The target was a barstar (barnase inhibitor) domain-containing protein from Actinomycetes.

Target sequence: MGGPDAAIAVCADIDGLFTDSPLSVRETTLLGCLPHPPLSRALDALAKGAGNPGGALHRRAIDAFLYSVDRNGVADRLVDSQLRASVTGVRPSVLAAGLVDVTLDSAISETMPSSARTIWDLWHAGGPTESGLWAGCDRELRHHWLGAALAHHRADVRDKPAGRTYELDGRHITDVEGFYCAIGEAVNGPGGYFGWNGAALHACVTGRWGAEWPFRLIWRDAEVARTHLVAGAGPGGPATFDEILQWLAEDQIEVELR

Starting minibinder sequence: MSSKFREKAIKELQRLIPVLDLDYGEDKLKSFKKINWDDLEDVIFYFLHVIHDAKYKLRKKLENGDFDNAEKLFKSIVKLKNILQKLQEERK

This is the structural model for those sequences.
């Protein structure tokens, strides 16, 4: 369990994860960190290297994946960005006494737009309390909504029993991302997750993702999706309305369109 | 380069099915066939889903004291995350 993949720190925030800045100018600061041994070793190497021109060697380096920790301390992470960087500075944290802020010489490999922070802050505050909050998001931001929904899915909750009917609110399904946002909430409630593409949907139907098969969908306002999710992108484009219906039929999910 | 790497990613995921407990019986190939491997985002989404599921299973193995299988699963998650990182780098 040790080695380069072990946790290096717990931080309150990461400056540079939610950014609209071009990749070439992005920097990363770990805010409010409680360091674990790998980061402590890098900080020690930085301190020992002060005043030594060649001292910023690999010993200041960290190599880690990023995890999001909910308010219950459960580490679930969607952003599978890697942070391979050298520590370039450390200071007492602006967020809390006893913690440190750590500056790094590299950008996170996978960042999110600044507008996505609001989504992740929603889950940090306890999660969505009503369905449909994703409806105001554009397609790109719905993608990040799905990422947050997946990351916070409670896999330890038992599936609802077979034979149920779930109501899919189709009023805002104007893209494939909207379909997955809506079905996630139909099955699992506000902020729920039930797939992100056809393969993930198929996997969710097999169990442990909120609903025991068989189950039925009532797709309200299905005409919204029918008119917006149209063919024109070819085989490599976004799924169409008919393709989504085909995937549901292949998984033997009865769908009533309304 | 990217299409060859995606083929390697599929192969590695298939090899890890038993450790990841992705066994859907004979239907696991159907799940892979539903992935649009020409659409990089579709591939990335499926890896994210599989990794999330595997992390849950890892927590359960650790809670149950099944440390030998937890180690195998952890190593598999690291391999999948490394593949995912390379898929995300193709996105540029």
């Amino acid at each position: 369990m040790g080695g380069p993949d072990a946790a290096i720190a717990v931080c309150a925030d990461i400056d540079g994860l939610f950014t609209d800045s071009p990749l070439s100018v992005r920097e990363t600061t770990l805010l409010g960190c409680l360091p674990h041994p790998p980061l402590s070793r890098a900080l020690d190497a930085l301190a020992k290297g002060a005043g030594n021109p060649g001292g910023a060697l690999h010993r200041r380096a960290i190599d880690a994946f990023l995890y999001s920790v909910d308010r219950n301390g459960v580490a679930d992470r969607l952003v599978d960005s890697q942070l391979r960087a050298s520590v370039t500075g450390v200071r007492p944290s602006v967020l809390a006494a006893g913690l440190v802020d750590v500056t790094l010489d590299s950008a996170i490999s996978e960042t999110m737009p600044s507008s996505a922070r609001t989504i992740w802050d929603l889950w940090h505050a306890g999660g969505p309390t009503e369905s449909g909050l994703w409806a105001g998001c554009d397609r790109e931001l719905r993608h990040h909504w799905l990422g947050a929904a997946l990351a916070h899915h409670r896999a330890d909750v038992r599936d609802k029993p077979a034979g149920r009917t779930y109501e899919l609110d189709g009023r805002h399904i104007t893209d494939v991302e909207g379909f997955y946002c809506a079905i996630g909430e139909a099955v699992n409630g506000p902020g729920g997750y039930f797939g992100w593409n056809g393969a993930a949907l198929h996997a969710c139907v097999t169990g442990r993702w909120g609903a025991e098969w068989p189950f039925r969908l009532i797709w309200r306002d299905a005409e919204v999706a029918r008119t917006h999710l149209v063919a024109g992108a070819g085989p490599g484009g976004p799924a169409t309305f008919d393709e989504i219906l085909q995937w549901l039929a292949e998984d033997q999910i009865e769908v009533e369109l309304r | 380069m990217s299409s060859k790497f995606r083929e390697k990613a599929i192969k590695e995921l298939q090899r890890l099915i038993p450790v990841l407990d992705l066994d859907y019986g004979e239907d696991k190939l159907k799940s892979f066939k539903k992935i649009n491997w020409d659409d990089l985002e579709d591939v990335i989404f499926y890896f994210l889903h599989v990794i999330h599921d595997a992390k849950y299973k890892l927590r359960k193995k650790l809670e149950n004291g099944d440390f030998d299988n937890a180690e195998k699963l952890f190593k598999s998650i690291v391999k999948l995350k490394n593949i995912l990182q390379k898929l995300q780098e193709e996105r540029k």

All structures and binding effects here were computed rather than measured, and may be mistaken.

The first variant changed the binder's S to T at position 31 and K to Q at position 57. Loop residue S31 had rested on target H202, while K57, in helix 3, lay near the like charge of target R208. The result was a large predicted loss. The binder could no longer be placed reliably, leaving no contacts to explain why.

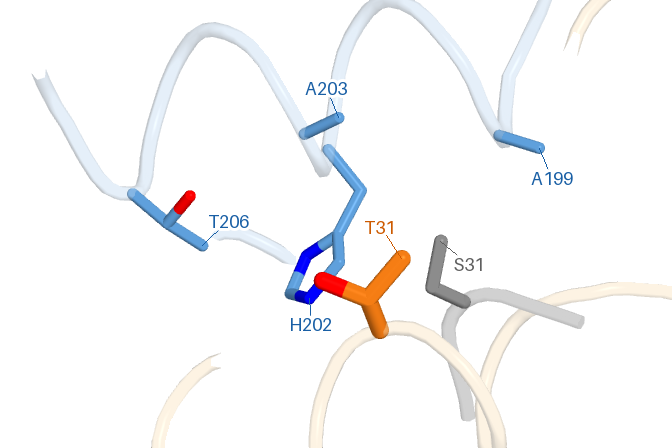
S to T at position 31, with the old side chain gray, the new one orange, and target A199, H202, A203 and T206 blue. The close-ups each come from a single predicted structure, whose polar contacts are dashed; the discussion ignores those that don't recur across predictions.

Again from the start, helix 3 received L to K at position 48 and H to F at position 52. L48 had touched target D80 and W196, and H52 target L150, A151 and W209. A predicted gain made this the running best. K48 formed a salt bridge with target E110, while F52 kept the histidine's partners and added H153 and A155. Either charge pairing or broader packing could have helped.

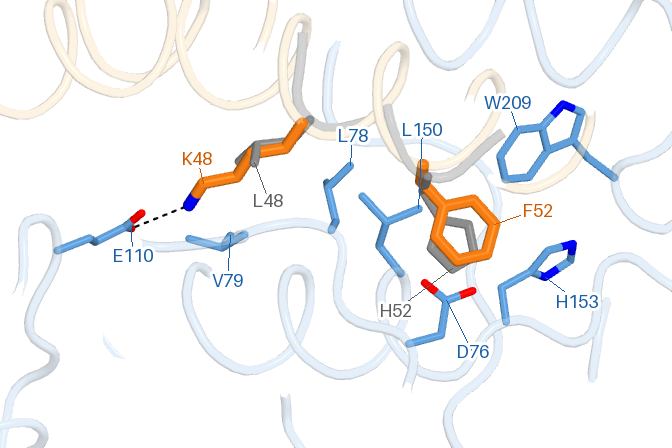
L to K at position 48 and H to F at position 52, with target E110, L150, H153 and W209.

Next came D to P at position 42 and K to R at position 60, both in helix 3. D42 had hydrogen-bonded to target N197 through side chain and backbone; K60 had no steady partner. The pair brought a large predicted loss, and no dependable binding arrangement emerged. Proline lacks both a carboxylate and a backbone NH, so it plausibly broke the attachment to N197.

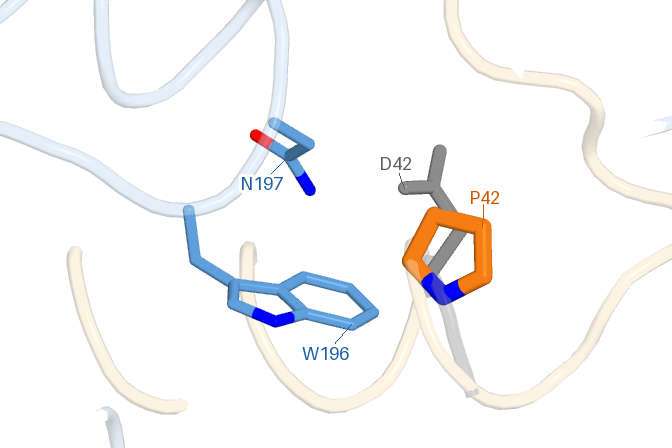
D to P at position 42, overlaid on the earlier pose beside target W196 and N197.

Another variant combined K to E at position 55, in helix 3, with Q to F at position 85, in helix 4. K55 had only grazed target D80, and Q85 target Q82, R84 and S109. Both edits were kept after a predicted gain. E55 made only glancing contacts, but F85 settled against all three of the glutamine's neighbors, and binder K81 gained a backbone hydrogen bond to target Q82. The flat ring may have covered these polar side chains more fully.

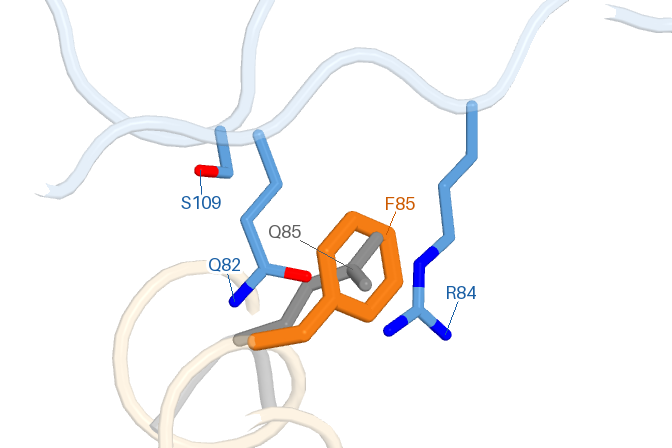
Q to F at position 85, with target Q82, R84 and S109.

The edit H to L at position 49 was tested alone. This helix 3 histidine had hydrogen-bonded to target Y193 and nestled against A200, A203 and W209. The predicted loss was large, and the complex became uncertain. Leucine offers neither a ring nor a side-chain hydrogen bond, suggesting that hydrophobicity alone did not satisfy this site.

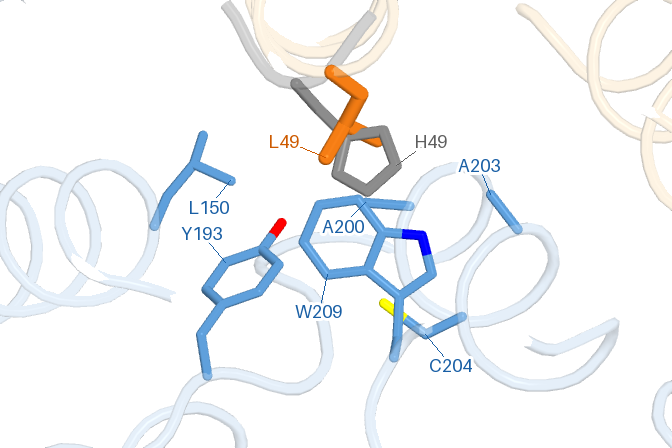
H to L at position 49, among target Y193, A200, A203 and W209.

A turn away, Y to F at position 46 removed the hydroxyl from a ring lying on target A199 and A200. This gave a predicted gain and a new running best. F46 touched the same alanines, so the contacts did not explain the difference. Possibly their nonpolar surface suited a ring with no hydroxyl to desolvate.

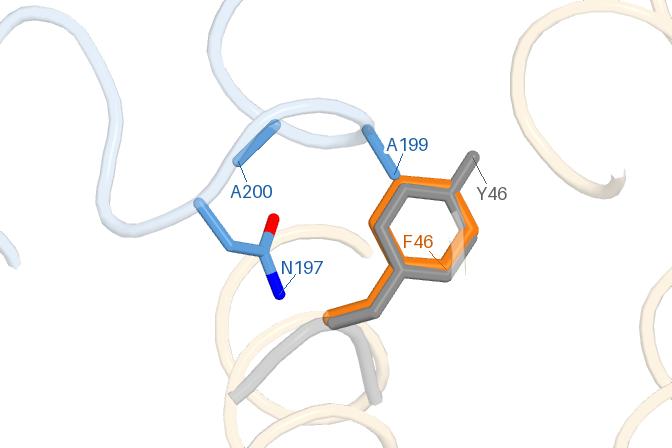
Y to F at position 46, beside target N197, A199 and A200.

Two loop edits followed, Y to E at position 24 and K to E at position 34. Y24 had contacted target H202 and A203, while K34 lay on target G198, A199 and H202 and paired with E250. Together they produced a predicted loss. E24 found a salt bridge with target R208, but E34 faced the acidic target residues E250 and D251, and binder I35 left target A199. Repulsion may have outweighed the new pairing.

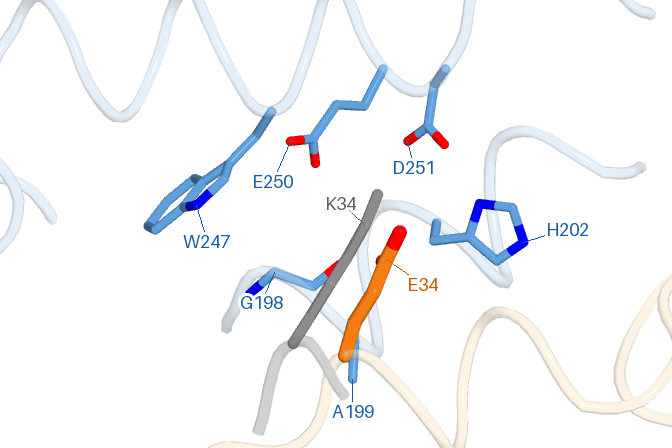
K to E at position 34, with target A199, H202, E250 and D251.

The next variant carried S to F at position 31 and F to N at position 85. S31 had brushed target A199, H202 and A203, whereas F85 covered target Q82, R84 and S109. A predicted loss followed. F31 leaned on H202 and N85 hydrogen-bonded to Q82, but binder K81 and Q88 each lost a hydrogen bond. The small amide was probably a poor substitute for the ring, though the loop edit could also have contributed.

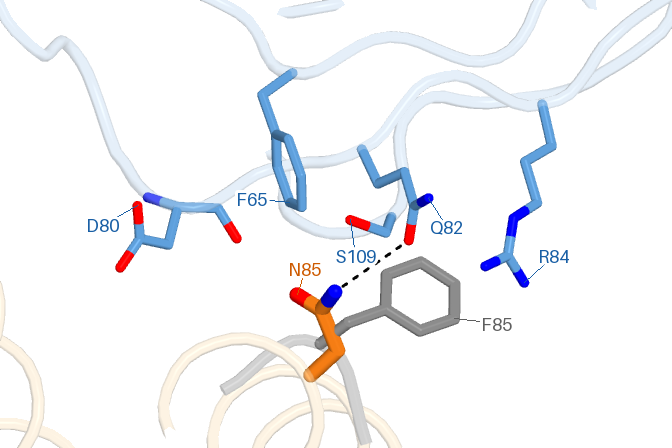
F to N at position 85, near target D80, Q82, R84 and S109.

A single reversion, F to H at position 52, replaced the ring touching target L150, A151, H153 and W209. Predicted binding was essentially unchanged, and F52 stayed. The histidine retained L150 and A151, reached target L78 and hydrogen-bonded to target D80. Either ring seemed acceptable, hinting that K48 had mattered more in the earlier paired gain.

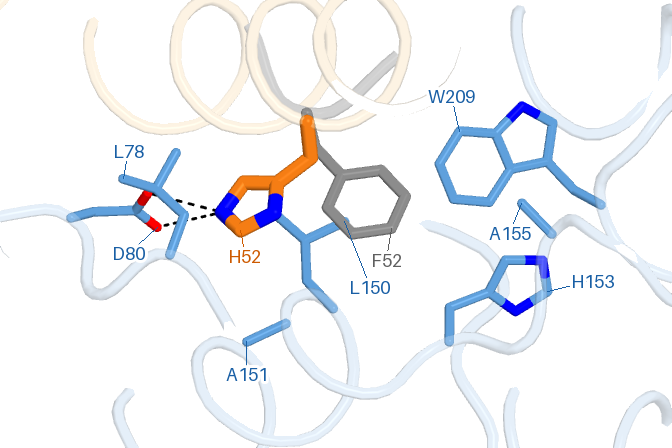
F to H at position 52, with target L78, D80, L150, A151 and W209.

Adjacent helix 3 residues then changed, F to E at position 45 and F to K at position 46. F45 had lain against target W196, and F46 against target A199 and A200. This variant suffered a large predicted loss and had no trustworthy placement. Burying charges against that nonpolar patch was probably costly, although the two effects could not be separated.

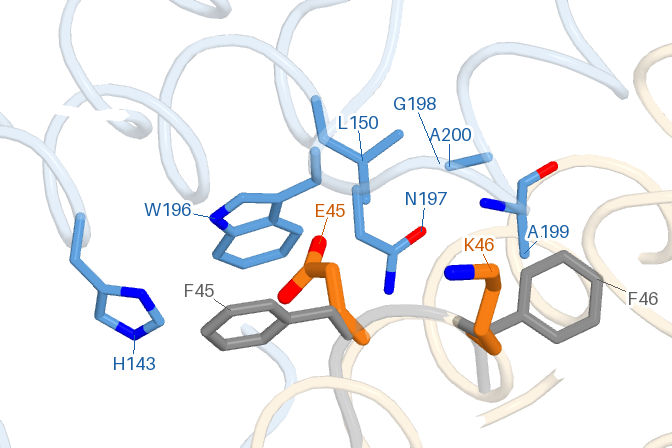
F to E at position 45 and F to K at position 46, overlaid on the earlier pose with target W196, A199 and A200.

D to A at position 53 was paired with F to Q at position 85. In helix 3, D53 had formed a salt bridge with target R208 and touched W209; F85 had rested on target Q82, R84 and S109. The outcome was a predicted loss. A53 gave up the bridge, and both new residues merely skimmed the target. Either could have been responsible, but removing F85 had again accompanied a setback.

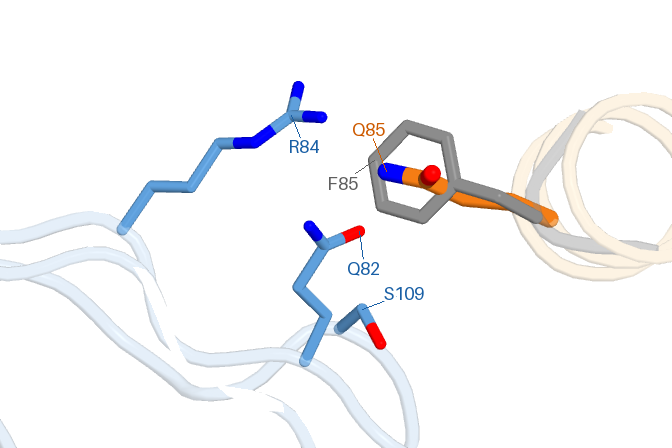
F to Q at position 85, beside target Q82, R84 and S109.

Another variant introduced K to D at position 57 and Q to L at position 88. K57 still sat near target R208, while Q88, in helix 4, hydrogen-bonded to target S109, E110 and the backbone of D80. A large predicted loss resulted. D57 did pair with R208, but L88 only touched E110, and binder D23, D42 and K81 also lost hydrogen bonds. The glutamine's network was perhaps worth more than the new bridge, though a role for K57 itself remained possible.

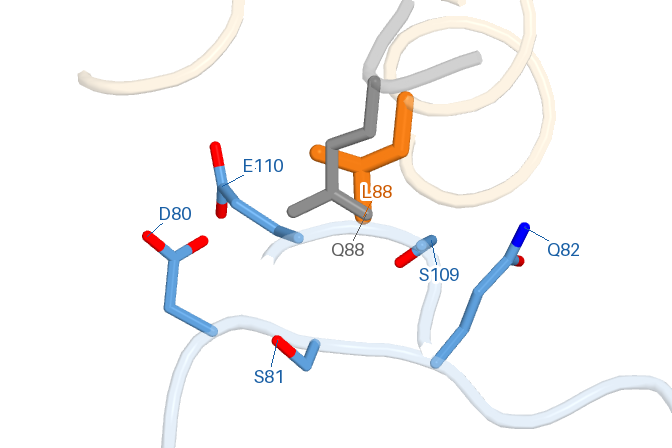
Q to L at position 88, with target D80, S109 and E110.

Helix 3 next received F to N at position 45 and L to Y at position 58. F45 had contacted target W196, and L58 had scarcely reached target M1. With a predicted gain, this became the running best. N45 stayed against W196 and added a backbone hydrogen bond to it, while Y58 bonded to the backbone of target G3. Either bond may have helped, and position 45 evidently did not require a ring.

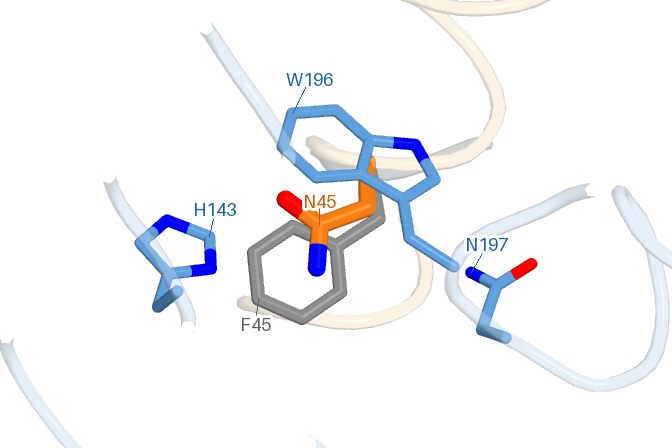
F to N at position 45, near target H143, W196 and N197.

In the same helix, K to V at position 48 came with I to F at position 51. K48 had lain along target D80 and W196 and paired with E110; I51 had lightly touched target L78. The edits caused a large predicted loss. F51 pressed on L78, but V48 lost the salt bridge, and the binder shifted, drawing its Y24 and H49 off target A203. Lost charge pairing, added bulk or both may have unseated it.

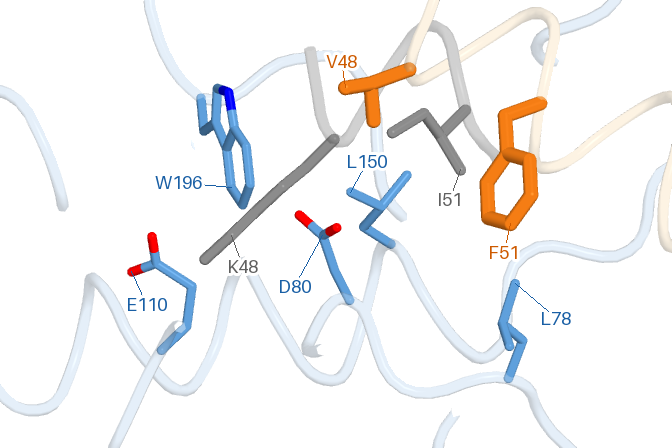
K to V at position 48 and I to F at position 51, with target L78, D80, E110 and W196.

The best design overall carried N45, F46, K48, F52, E55, Y58 and F85. It showed a large predicted gain over the start, with a confidently modelled interface.

Final sequence: MSSKFREKAIKELQRLIPVLDLDYGEDKLKSFKKINWDDLEDVINFFKHVIFDAEYKYRKKLENGDFDNAEKLFKSIVKLKNILFKLQEERK

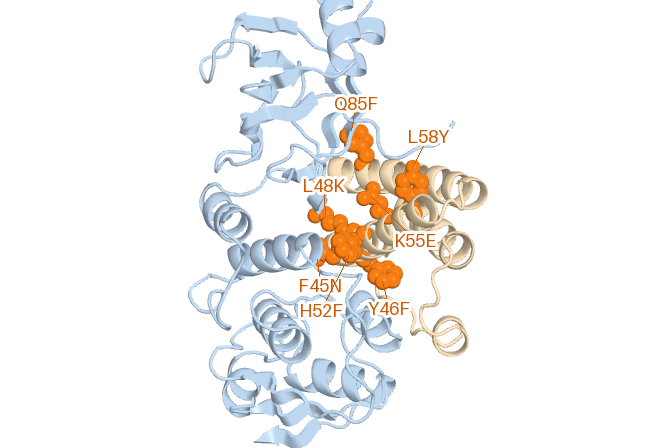
The final complex, with the target pale blue, the binder pale orange and side chains differing from the start as orange spheres.

The predictions favored an interface carried by binder helices 3 and 4. In helix 3, single edits supported a nonpolar ring at position 46 over target A199 and A200, a histidine at 49 bonding to target Y193, and either F or H at 52. Paired edits suggested an aspartate at 42 for target N197, a lysine at 48 for target E110 and an acid at 53 for target R208, with hydrogen-bonding N45 and Y58 favored together. In helix 4, they pointed to an aromatic residue at 85 across target Q82, R84 and S109, and a glutamine at 88 linking target D80, S109 and E110. The predictions argued against proline at 42, charges at 45 and 46 together, an acid at 34 facing target E250 and D251, and trading the polar contacts at 48, 49 or 88 for aliphatic side chains.